User: The target is a SAM-dependent methyltransferase from Actinomycetes.

Target sequence: MSSTPTPTPTSAPTTAPVPVPVPEEVGRLYDRLTALDTEAVGGSLHLGYWDVDDNDTPLVEAADRLTDMMTDRLRIDESHRVLDIGCGVGQPAMRISRRTGAHVTGIAISKDQIARATALAEGAGLSDRVEFRHADAMELPFPDNSFDAAIAIESIFHMPDRGRVLDEIRRVLRPGGRLVLTDFFERGPVPAEKQPAVDRLLRDFIMTLARPEDYVPLLRDAGLRFVELLDITEQSVRQTFEQMSQASQEMQTVFDDEAEEKFSPASMIGVDEFGSVLLTAQKPL

Starting binder: MRLEIYIEWDDDDEDIILLAPYDEETLEEYIERFIGAFAEYDEPIRFVIYYNDDDDDPEYIVEVRR

Predicted starting complex, target first:
């Protein structure tokens, strides 16, 4: 057995270094997406979850299914407080609260997302149980041991340092509290012919990839215990990019028009090397 | 193909990593990398390997002990 593993905490492309995300740039990206005010571009879009043979369920409904799967793993009820890290315009937070009765605090680095999420929660009559706050996940503005659970739906890859975010999550979780997140990961080396598509995705959405084994030292160093790590690539990735491709012309308007080539969701169809995981972790008792 | 990794805790709970490598080379790289990543764990780690997704029985079971 090796005595000194040194896993790489982040993924890198084969030919060029991956830029480290900058929170202000991520905030500006999501301010622009929110300003477009579309379900496909600035709304509640995240990965869906489909049975492998299902080619018909719309992305919005499949995304709700993924949210529900994550919510159930939190093991929460109406007496609990949940932190939603990277809350978007608040649709998952409201869905979590409706499903469980829990109080949900959502954070995002985009002020426009927070303003929109707050208005949506007020319009839905949920502002007594669901609230939103502009914050940086690398320095959470909450006391130690103040949340029963935390959820991060497709947000940790925007952070410059996954380890620091996990440290902050552990700090604010009560002992025994669960973290449930989804993340993108490199399933294997990206071939040179596919690398331009992956690079455009990472650049235009300001993200980095982990390797699947990276979660082991990341959780250990943060003092979090594994509960479950699931490779959900086959259930989530292809259909998401296919349906995004069908809806995506407005997404192209938010990317840098001066770039040599804009991201196209269709370019990610068939890129087996790009994957998604569903992680459940726990703060020890 | 599937790679299942089980972590046995003191309280008889068992936690799980389920991976779906897309080819045999990737499966073999996962096994090597996860063995290395768990090198500082004291808990028993068990790797269960399925080359054929249609089989309910694993083709290999590897247990790492301290």
């Amino acid at each position: 057995m090796s005595s000194t593993p040194t896993p790489t905490p982040t993924s890198a492309p084969t030919t060029a270094p991956v830029p480290v995300p900058v929170p202000e740039e991520v905030g500006r990206l999501y301010d622009r997406l929110t300003a477009l005010d579309t379900e496909a571009v600035g709304g509640s879009l995240h990965l869906g979850y489909w049975d492998v043979d299902d080619n018909d369920t719309p992305l919005v409904e499949a995304a709700d299914r993924l949210t529900d799967m994550m919510t159930d793993r939190l093991r929460i009820d109406e007496s609990h407080r949940v932190l939603d890290i990277g809350c978007g315009v608040g649709q998952p937070a409201m869905r979590i609260s409706r499903r469980t009765g829990a109080h949900v605090t959502g954070i995002a680095i985009s002020k426009d997302q927070i303003a929109r999420a707050t208005a949506l929660a007020e319009g839905a009559g949920l502002s007594d149980r669901v609230e939103f706050r502009h914050a940086d996940a690398m320095e959470l503005p909450f006391p130690d041991n103040s949340f029963d659970a935390a959820i991060a739906i497709e947000s940790i890859f925007h952070m410059p340092d996954r380890g620091r975010v996990l440290d902050e999550i552990r700090r604010v979780l009560r002992p025994g509290g669960r973290l449930v997140l989804t993340d993108f990961f490199e399933r294997g080396p990206v071939p040179a012919e596919k690398q331009p598509a992956v690079d455009r995705l990472l650049r235009d959405f300001i993200m980095t990839l982990a390797r699947p084994e990276d979660y082991v030292p990341l959780l250990r160093d943060a003092g979090l215990r594994f509960v479950e790590l699931l490779d959900i690539t086959e259930q989530s990735v292809r259909q998401t990019f296919e349906q995004m491709s069908q809806a995506s012309q407005e997404m192209q308007t938010v990317f840098d028009d001066e770039a040599e080539e804009k991201f196209s969701p269709a370019s990610m169809i068939g890129v087996d090397e790009f994957g998604s995981v569903l992680l459940t972790a726990q703060k020890p008792l | 193909m599937r790679l299942e990794i089980y972590i046995e805790w003191d309280d008889d709970d068992e936690d799980i990593i389920l991976l779906a490598p897309y080819d045999e080379e990737t499966l073999e790289e996962y096994i090597e990398r996860f063995i290395g990543a768990f090198a500082e764990y004291d808990e028993p780690i068990r790797f269960v390997i399925y080359y054929n997704d249609d089989d309910d029985d694993p083709e290999y079971i590897v247990e790492v002990r301290r």

The structures and binding effects discussed here are model predictions, so experiments might show something different.

The first trial makes the binder replacements W9D, D15T, L18K and E40Q. Trp9 touches the target's Arg225, and Asp15 salt-bridges it while contacting Phe226 and Val227. Leu18 pairs its backbone with target Leu229 and Asp231, and Glu40 grazes Arg220. What is your best estimate of the effect on binding?

Model: It strengthens, by this estimate, and the variant becomes the reference. Lys18 keeps the strand pairing and adds contact with target Leu230. Thr15 hydrogen-bonds to Phe226's backbone, Gln40 settles against Arg220, and Asp9 makes no lasting contact. Threonine suits strands and may steady the pairing, though no replacement can be credited alone.

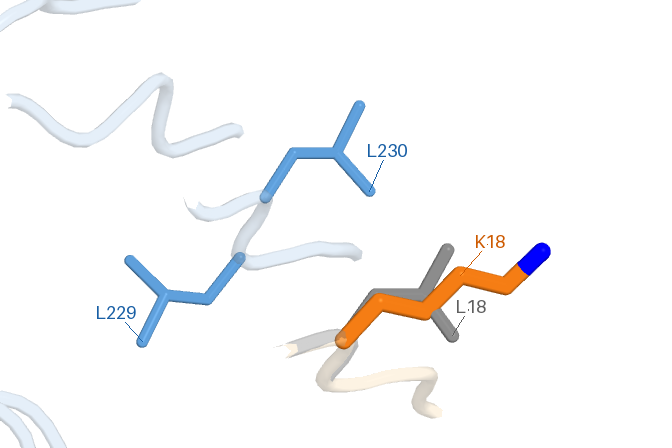
L18K beside target Leu229 and Leu230, with the old side chain gray, the new one orange and target residues blue. Here and below, any dashes link polar atoms that lie close in one sampled model; some don't hold up in repeat predictions, and the text doesn't count them.

User: Binder Tyr30 lies against the target's Arg187 and Pro212, hydrogen-bonding to the arginine's backbone, and Ala37 touches Val216. Is binding preserved with Y30W and A37L?

Model: No, predicted binding is reduced. Trp30 keeps those contacts and adds target Phe185, while Leu37 adds Pro217. However, binder Phe34 loses target Val216, so the extra bulk may unseat the binder's helix.

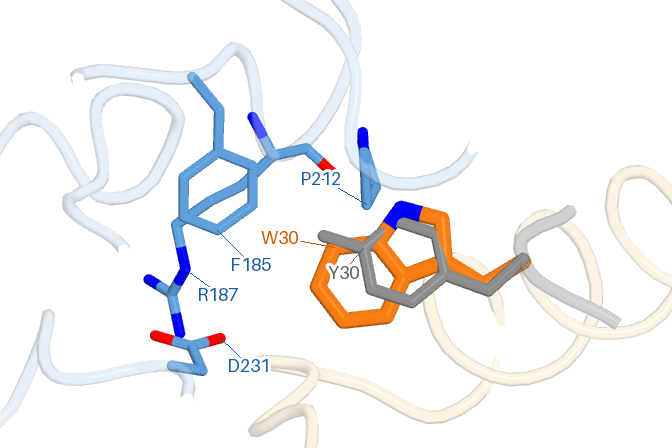
Y30W with target Phe185, Arg187, Pro212 and Asp231.

User: Binder Pro21 skims the target's Arg187, and Tyr22 rests on Arg187, Gly188, Asp272 and Glu273. State whether P21A with Y22F is favourable or unfavourable.

Model: Neither; the prediction looks neutral, and the reference stays. Ala21 has no stable contact, while Phe22 keeps all the tyrosine's partners, suggesting that the hydroxyl is dispensable.

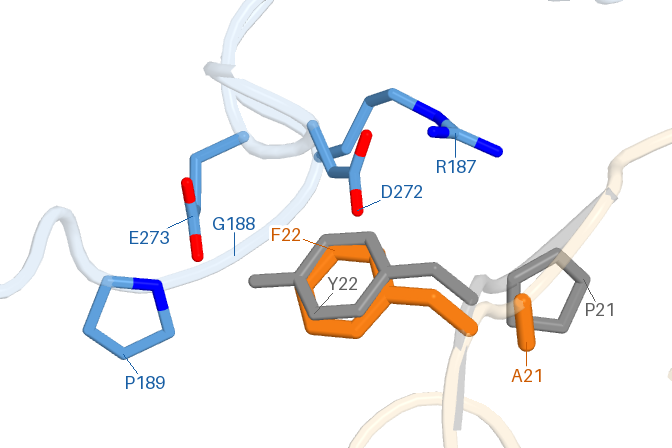
Y22F and P21A near target Arg187, Gly188, Asp272 and Glu273.

User: Binder Asp9 has no steady partner, and Ala20 makes backbone hydrogen bonds with the target's Arg187 and Asp231. Would you estimate that D9W with A20N strengthens, weakens or preserves binding?

Model: Strengthens, by this estimate, making this the new reference. Asn20 keeps those bonds and reaches target Glu234; a neutral amide plausibly suits this charged patch. The restored Trp9 forms no steady contact but could help indirectly, by stabilising the binder's strand.

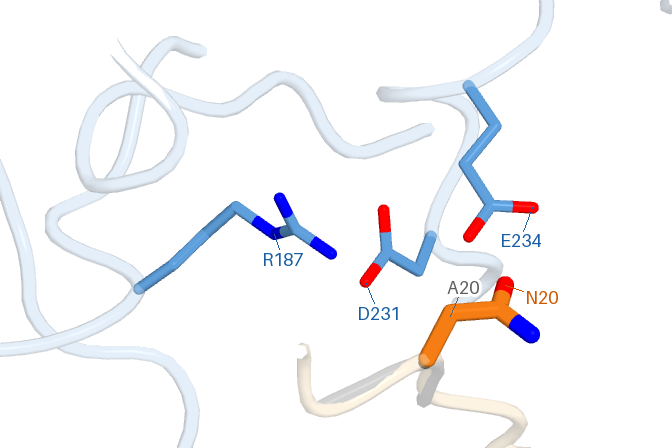
A20N with target Arg187, Asp231 and Glu234.

User: Binder Ile17 sits against the target's Phe226 and Leu229, while Glu28 has no regular contact. Does binding hold up with I17V and E28D?

Model: No, it is predicted to fall. Val17 keeps the same partners, and Asp28 gains none, so the contacts don't explain it. Valine may fill the space less well, or aspartate may weaken the helix.

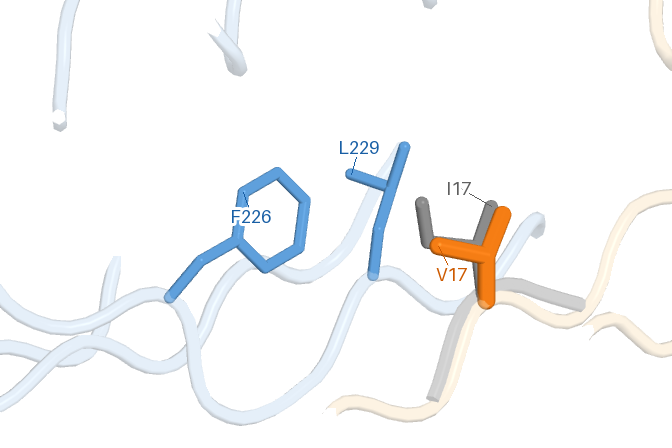
I17V against target Phe226 and Leu229.

User: Binder Asp13 salt-bridges the target's Arg225, and Glu14 brushes Arg225 through Val227. Leu19 touches target Pro212 and Asp231, and Phe34 covers Pro212, Glu213 and Val216. Are D13S, E14D, L19I and F34I favourable together?

Model: Strongly unfavourable in the prediction, and the binder shifts position. Ser13 loses the salt bridge, Asp14 stays peripheral, Ile19 retains only target Pro212, and Ile34 loses its hold. Removing the large ring from a mostly nonpolar patch is one likely cause.

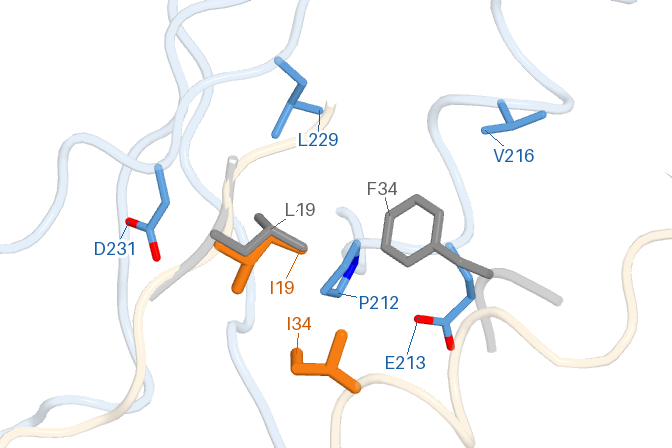
L19I and F34I near target Pro212, Glu213, Val216, Leu229 and Asp231.

User: What is your estimate for E14W, N20D, T26E and F34V? Binder Glu14 lightly touches the target's strand around Val227, Asn20 meets Arg187, Asp231 and Glu234, Thr26 grazes Arg187, and Phe34 covers the Pro212 patch.

Model: Binding weakens greatly, by this estimate. Trp14 and Glu26 hardly reach the target. Asp20 salt-bridges target Arg187 but puts negative charge near Glu234. Val34 makes no lasting contact, again suggesting that a smaller, branched side chain cannot replace the ring.

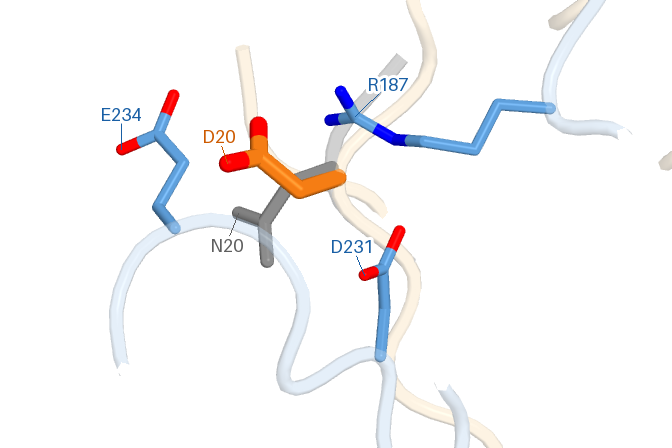
N20D with target Arg187, Asp231 and Glu234.

User: Is binding preserved with L19N, N20D, Y30Q and A37V? Binder Leu19 and Tyr30 share the target's Pro212, Asn20 and Tyr30 bond to Arg187, and Ala37 touches Val216.

Model: No, predicted binding drops sharply. The binder cannot be placed reliably, so its new contacts are unknown. Turning both nonpolar partners of target Pro212 into amides may contribute.

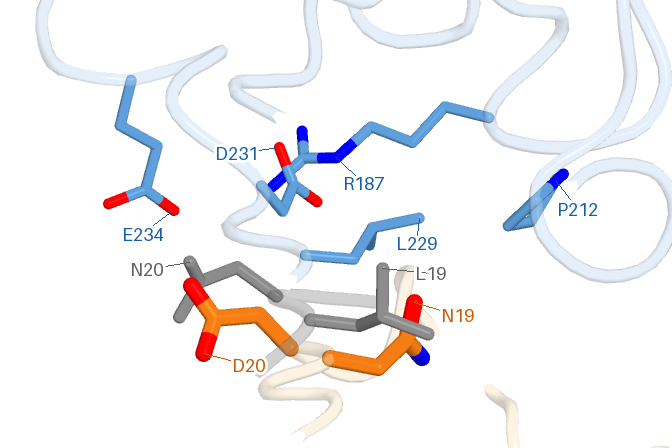
N20D and L19N with target Arg187, Pro212, Leu229, Asp231 and Glu234.

User: Binder Ile16 pairs its backbone with the target's Val227 and Leu229. Leu19 touches target Pro212 and Asp231, Tyr22 the loops around Arg187 and Asp272, and Ala37 Val216. State whether I16T, L19I, Y22H and A37K are favourable.

Model: Very unfavourable, as modelled. Thr16 and Ile19 keep their contacts, His22 loses target Asp272 but hydrogen-bonds to Glu273, and Lys37 salt-bridges Asp214. Binder Tyr30 comes away from target Arg187, so the new polar bonds may come at the expense of close fit.

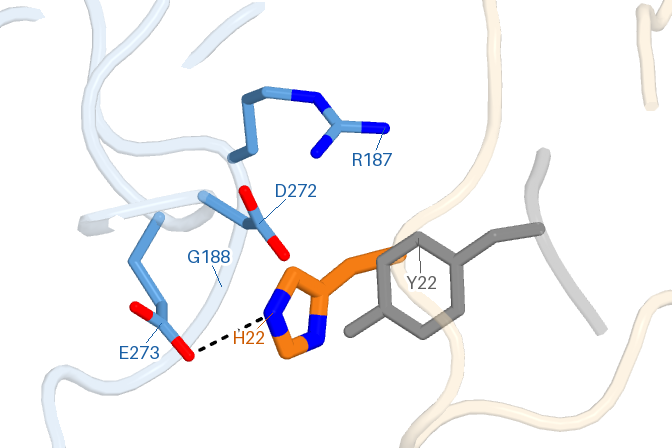
Y22H, with the old binder overlaid on the new pose, near target Arg187, Gly188, Asp272 and Glu273.

User: How do you expect D13N, F34R, F38W and Y41S to affect binding? Binder Asp13 salt-bridges the target's Arg225, Phe34 and Phe38 share Val216, and Tyr41 leans on Arg220.

Model: It weakens greatly, by this estimate, and no trustworthy arrangement emerges. Placing a charge at binder position 34 while reshaping the neighbouring aromatics plausibly disrupts the helix's nonpolar face.

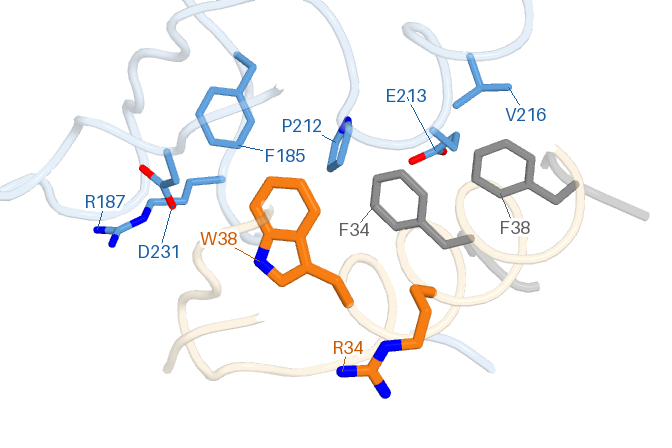
F34R and F38W near target Pro212, Glu213 and Val216.

User: Binder Asp13 pairs with the target's Arg225, Thr15 bonds to Phe226, Tyr22 spans the Arg187 and Asp272 loops, and Pro58 has no steady contact. Is binding preserved with D13E, T15S, Y22E and P58D?

Model: No, it is much reduced in the prediction. Glu13 and Ser15 keep their bonds, and Asp58 stays clear. Glu22 salt-bridges target Arg187 but loses Gly188 and Glu273 and sits near the negative Asp272. Lost ring packing and repulsion probably outweigh the bridge.

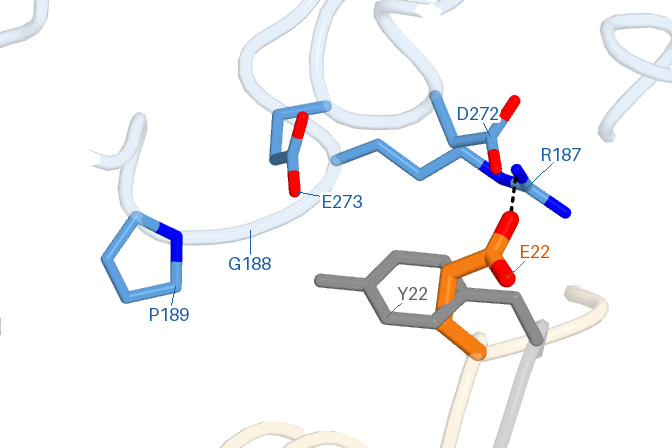
Y22E near target Arg187, Gly188, Asp272 and Glu273.

User: Are E14D, Y22D, E29V and A37S favourable or unfavourable? Binder Glu14 skims the target's strand and Glu29 its Pro189, while Tyr22 lies across the same loops and Ala37 touches Val216.

Model: Strongly unfavourable, by prediction. Asp14 changes little, Val29 makes no stable contact, and Ser37 trades target Val216 for a hydrogen bond to Glu213's backbone. Asp22 salt-bridges target Arg187 but approaches Glu234 and Asp272, again suggesting that an acid suits this spot poorly.

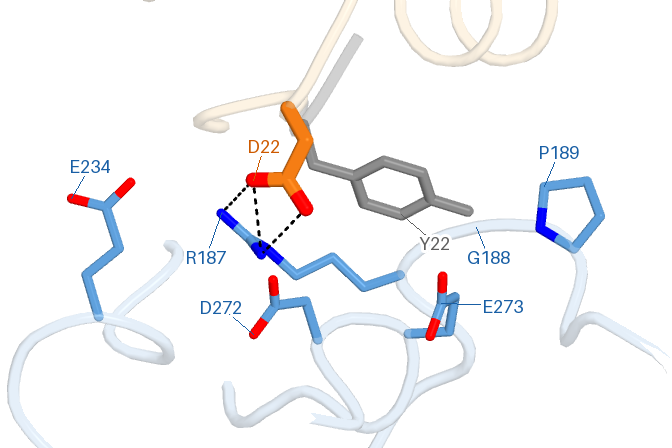
Y22D near target Arg187, Glu234, Asp272 and Glu273.

User: Neither binder Glu28 nor Ala39 steadily touches the target. What is your estimate for E28D with A39S?

Model: Binding weakens, by this estimate. Neither new residue engages the target, so direct contacts offer no explanation. Both trials containing E28D lose ground, which would fit aspartate's lower helix propensity, but it never appears alone.

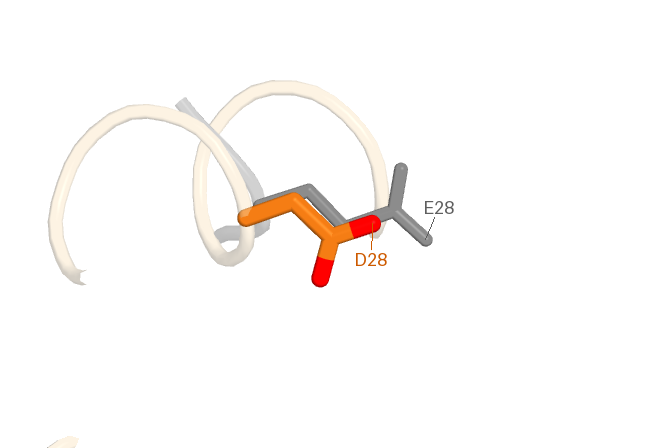
E28D, with no target residue close enough to be drawn.

User: Is binding preserved with I7V, I17V, Y22L and Y30Q? Binder Ile7 has no steady contact, Ile17 touches the target's Phe226 and Leu229, and Tyr22 and Tyr30 both rest on Arg187.

Model: No, predicted binding is reduced. The valines behave much like the isoleucines. Leu22 keeps most contacts but loses target Gly188, and Gln30 only brushes Arg187 and Pro212. Flat rings probably cover this surface better.

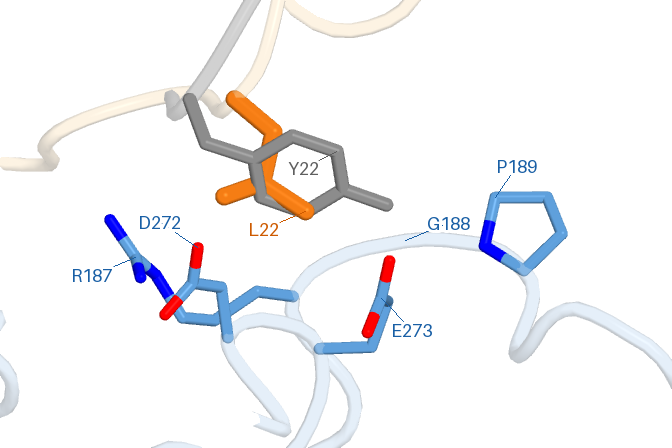
Y22L near target Arg187, Gly188, Asp272 and Glu273.

User: Binder Ile16 pairs with the target's strand, Tyr22 covers the Arg187 and Asp272 loops, Ala37 touches Val216, and Tyr41 meets Arg220. State whether I16T, Y22L, A37Y and Y41E are favourable.

Model: Unfavourable, as computed. Thr16 keeps the pairing, and Leu22 again misses target Gly188. Tyr37 spreads onto Glu213 and Pro217 and hydrogen-bonds to Asp214, while Glu41 salt-bridges Arg220. Yet binder Tyr30 leaves target Arg187, suggesting that bulk at position 37 may displace the helix.

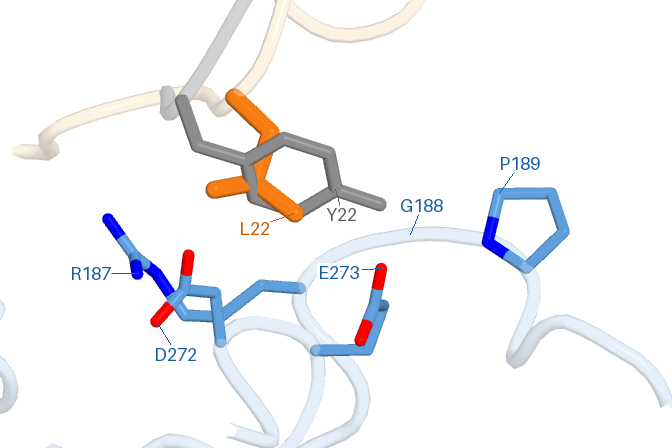
Y22L alongside target Arg187, Gly188, Asp272 and Glu273.

User: Which design comes out best?

Model: The reference from the fourth trial, carrying D15T, L18K, A20N and E40Q, with Trp9 restored. It is predicted to bind far better than the start, through a confidently modelled interface.

Final binder: MRLEIYIEWDDDDETIIKLNPYDEETLEEYIERFIGAFAQYDEPIRFVIYYNDDDDDPEYIVEVRR

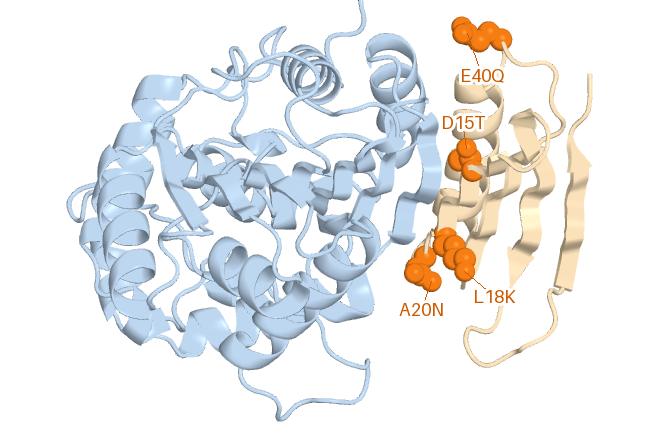
The whole final complex, with the target pale blue, the binder pale orange and side chains that differ from the start as orange spheres.

User: What does this target want from a binder?

Model: The predictions favour a binder strand that pairs through Ile16 and Lys18 with the target's Val227, Leu229 and Asp231. Along it, they favour an acid at 13 for target Arg225, threonine at 15, nonpolar Ile17 and Leu19, and neutral Asn20 beside target Glu234.

They also favour aromatics: binder Tyr22 or Phe22 over the target's Arg187 and Asp272 loops, Tyr30 against Arg187 and Pro212, and Phe34 on Pro212, Glu213 and Val216. Small Ala37 and nonpolar Phe38 complete the cover of target Val216, with Gln40 and Tyr41 against Arg220.

They disfavour losing the ring at binder position 34, acids at 20 or 22, larger or polar residues at 37, and possibly aspartate at 28. These lessons all come from combined replacements, so each is an inference, but new salt bridges repeatedly fail to make up for lost packing.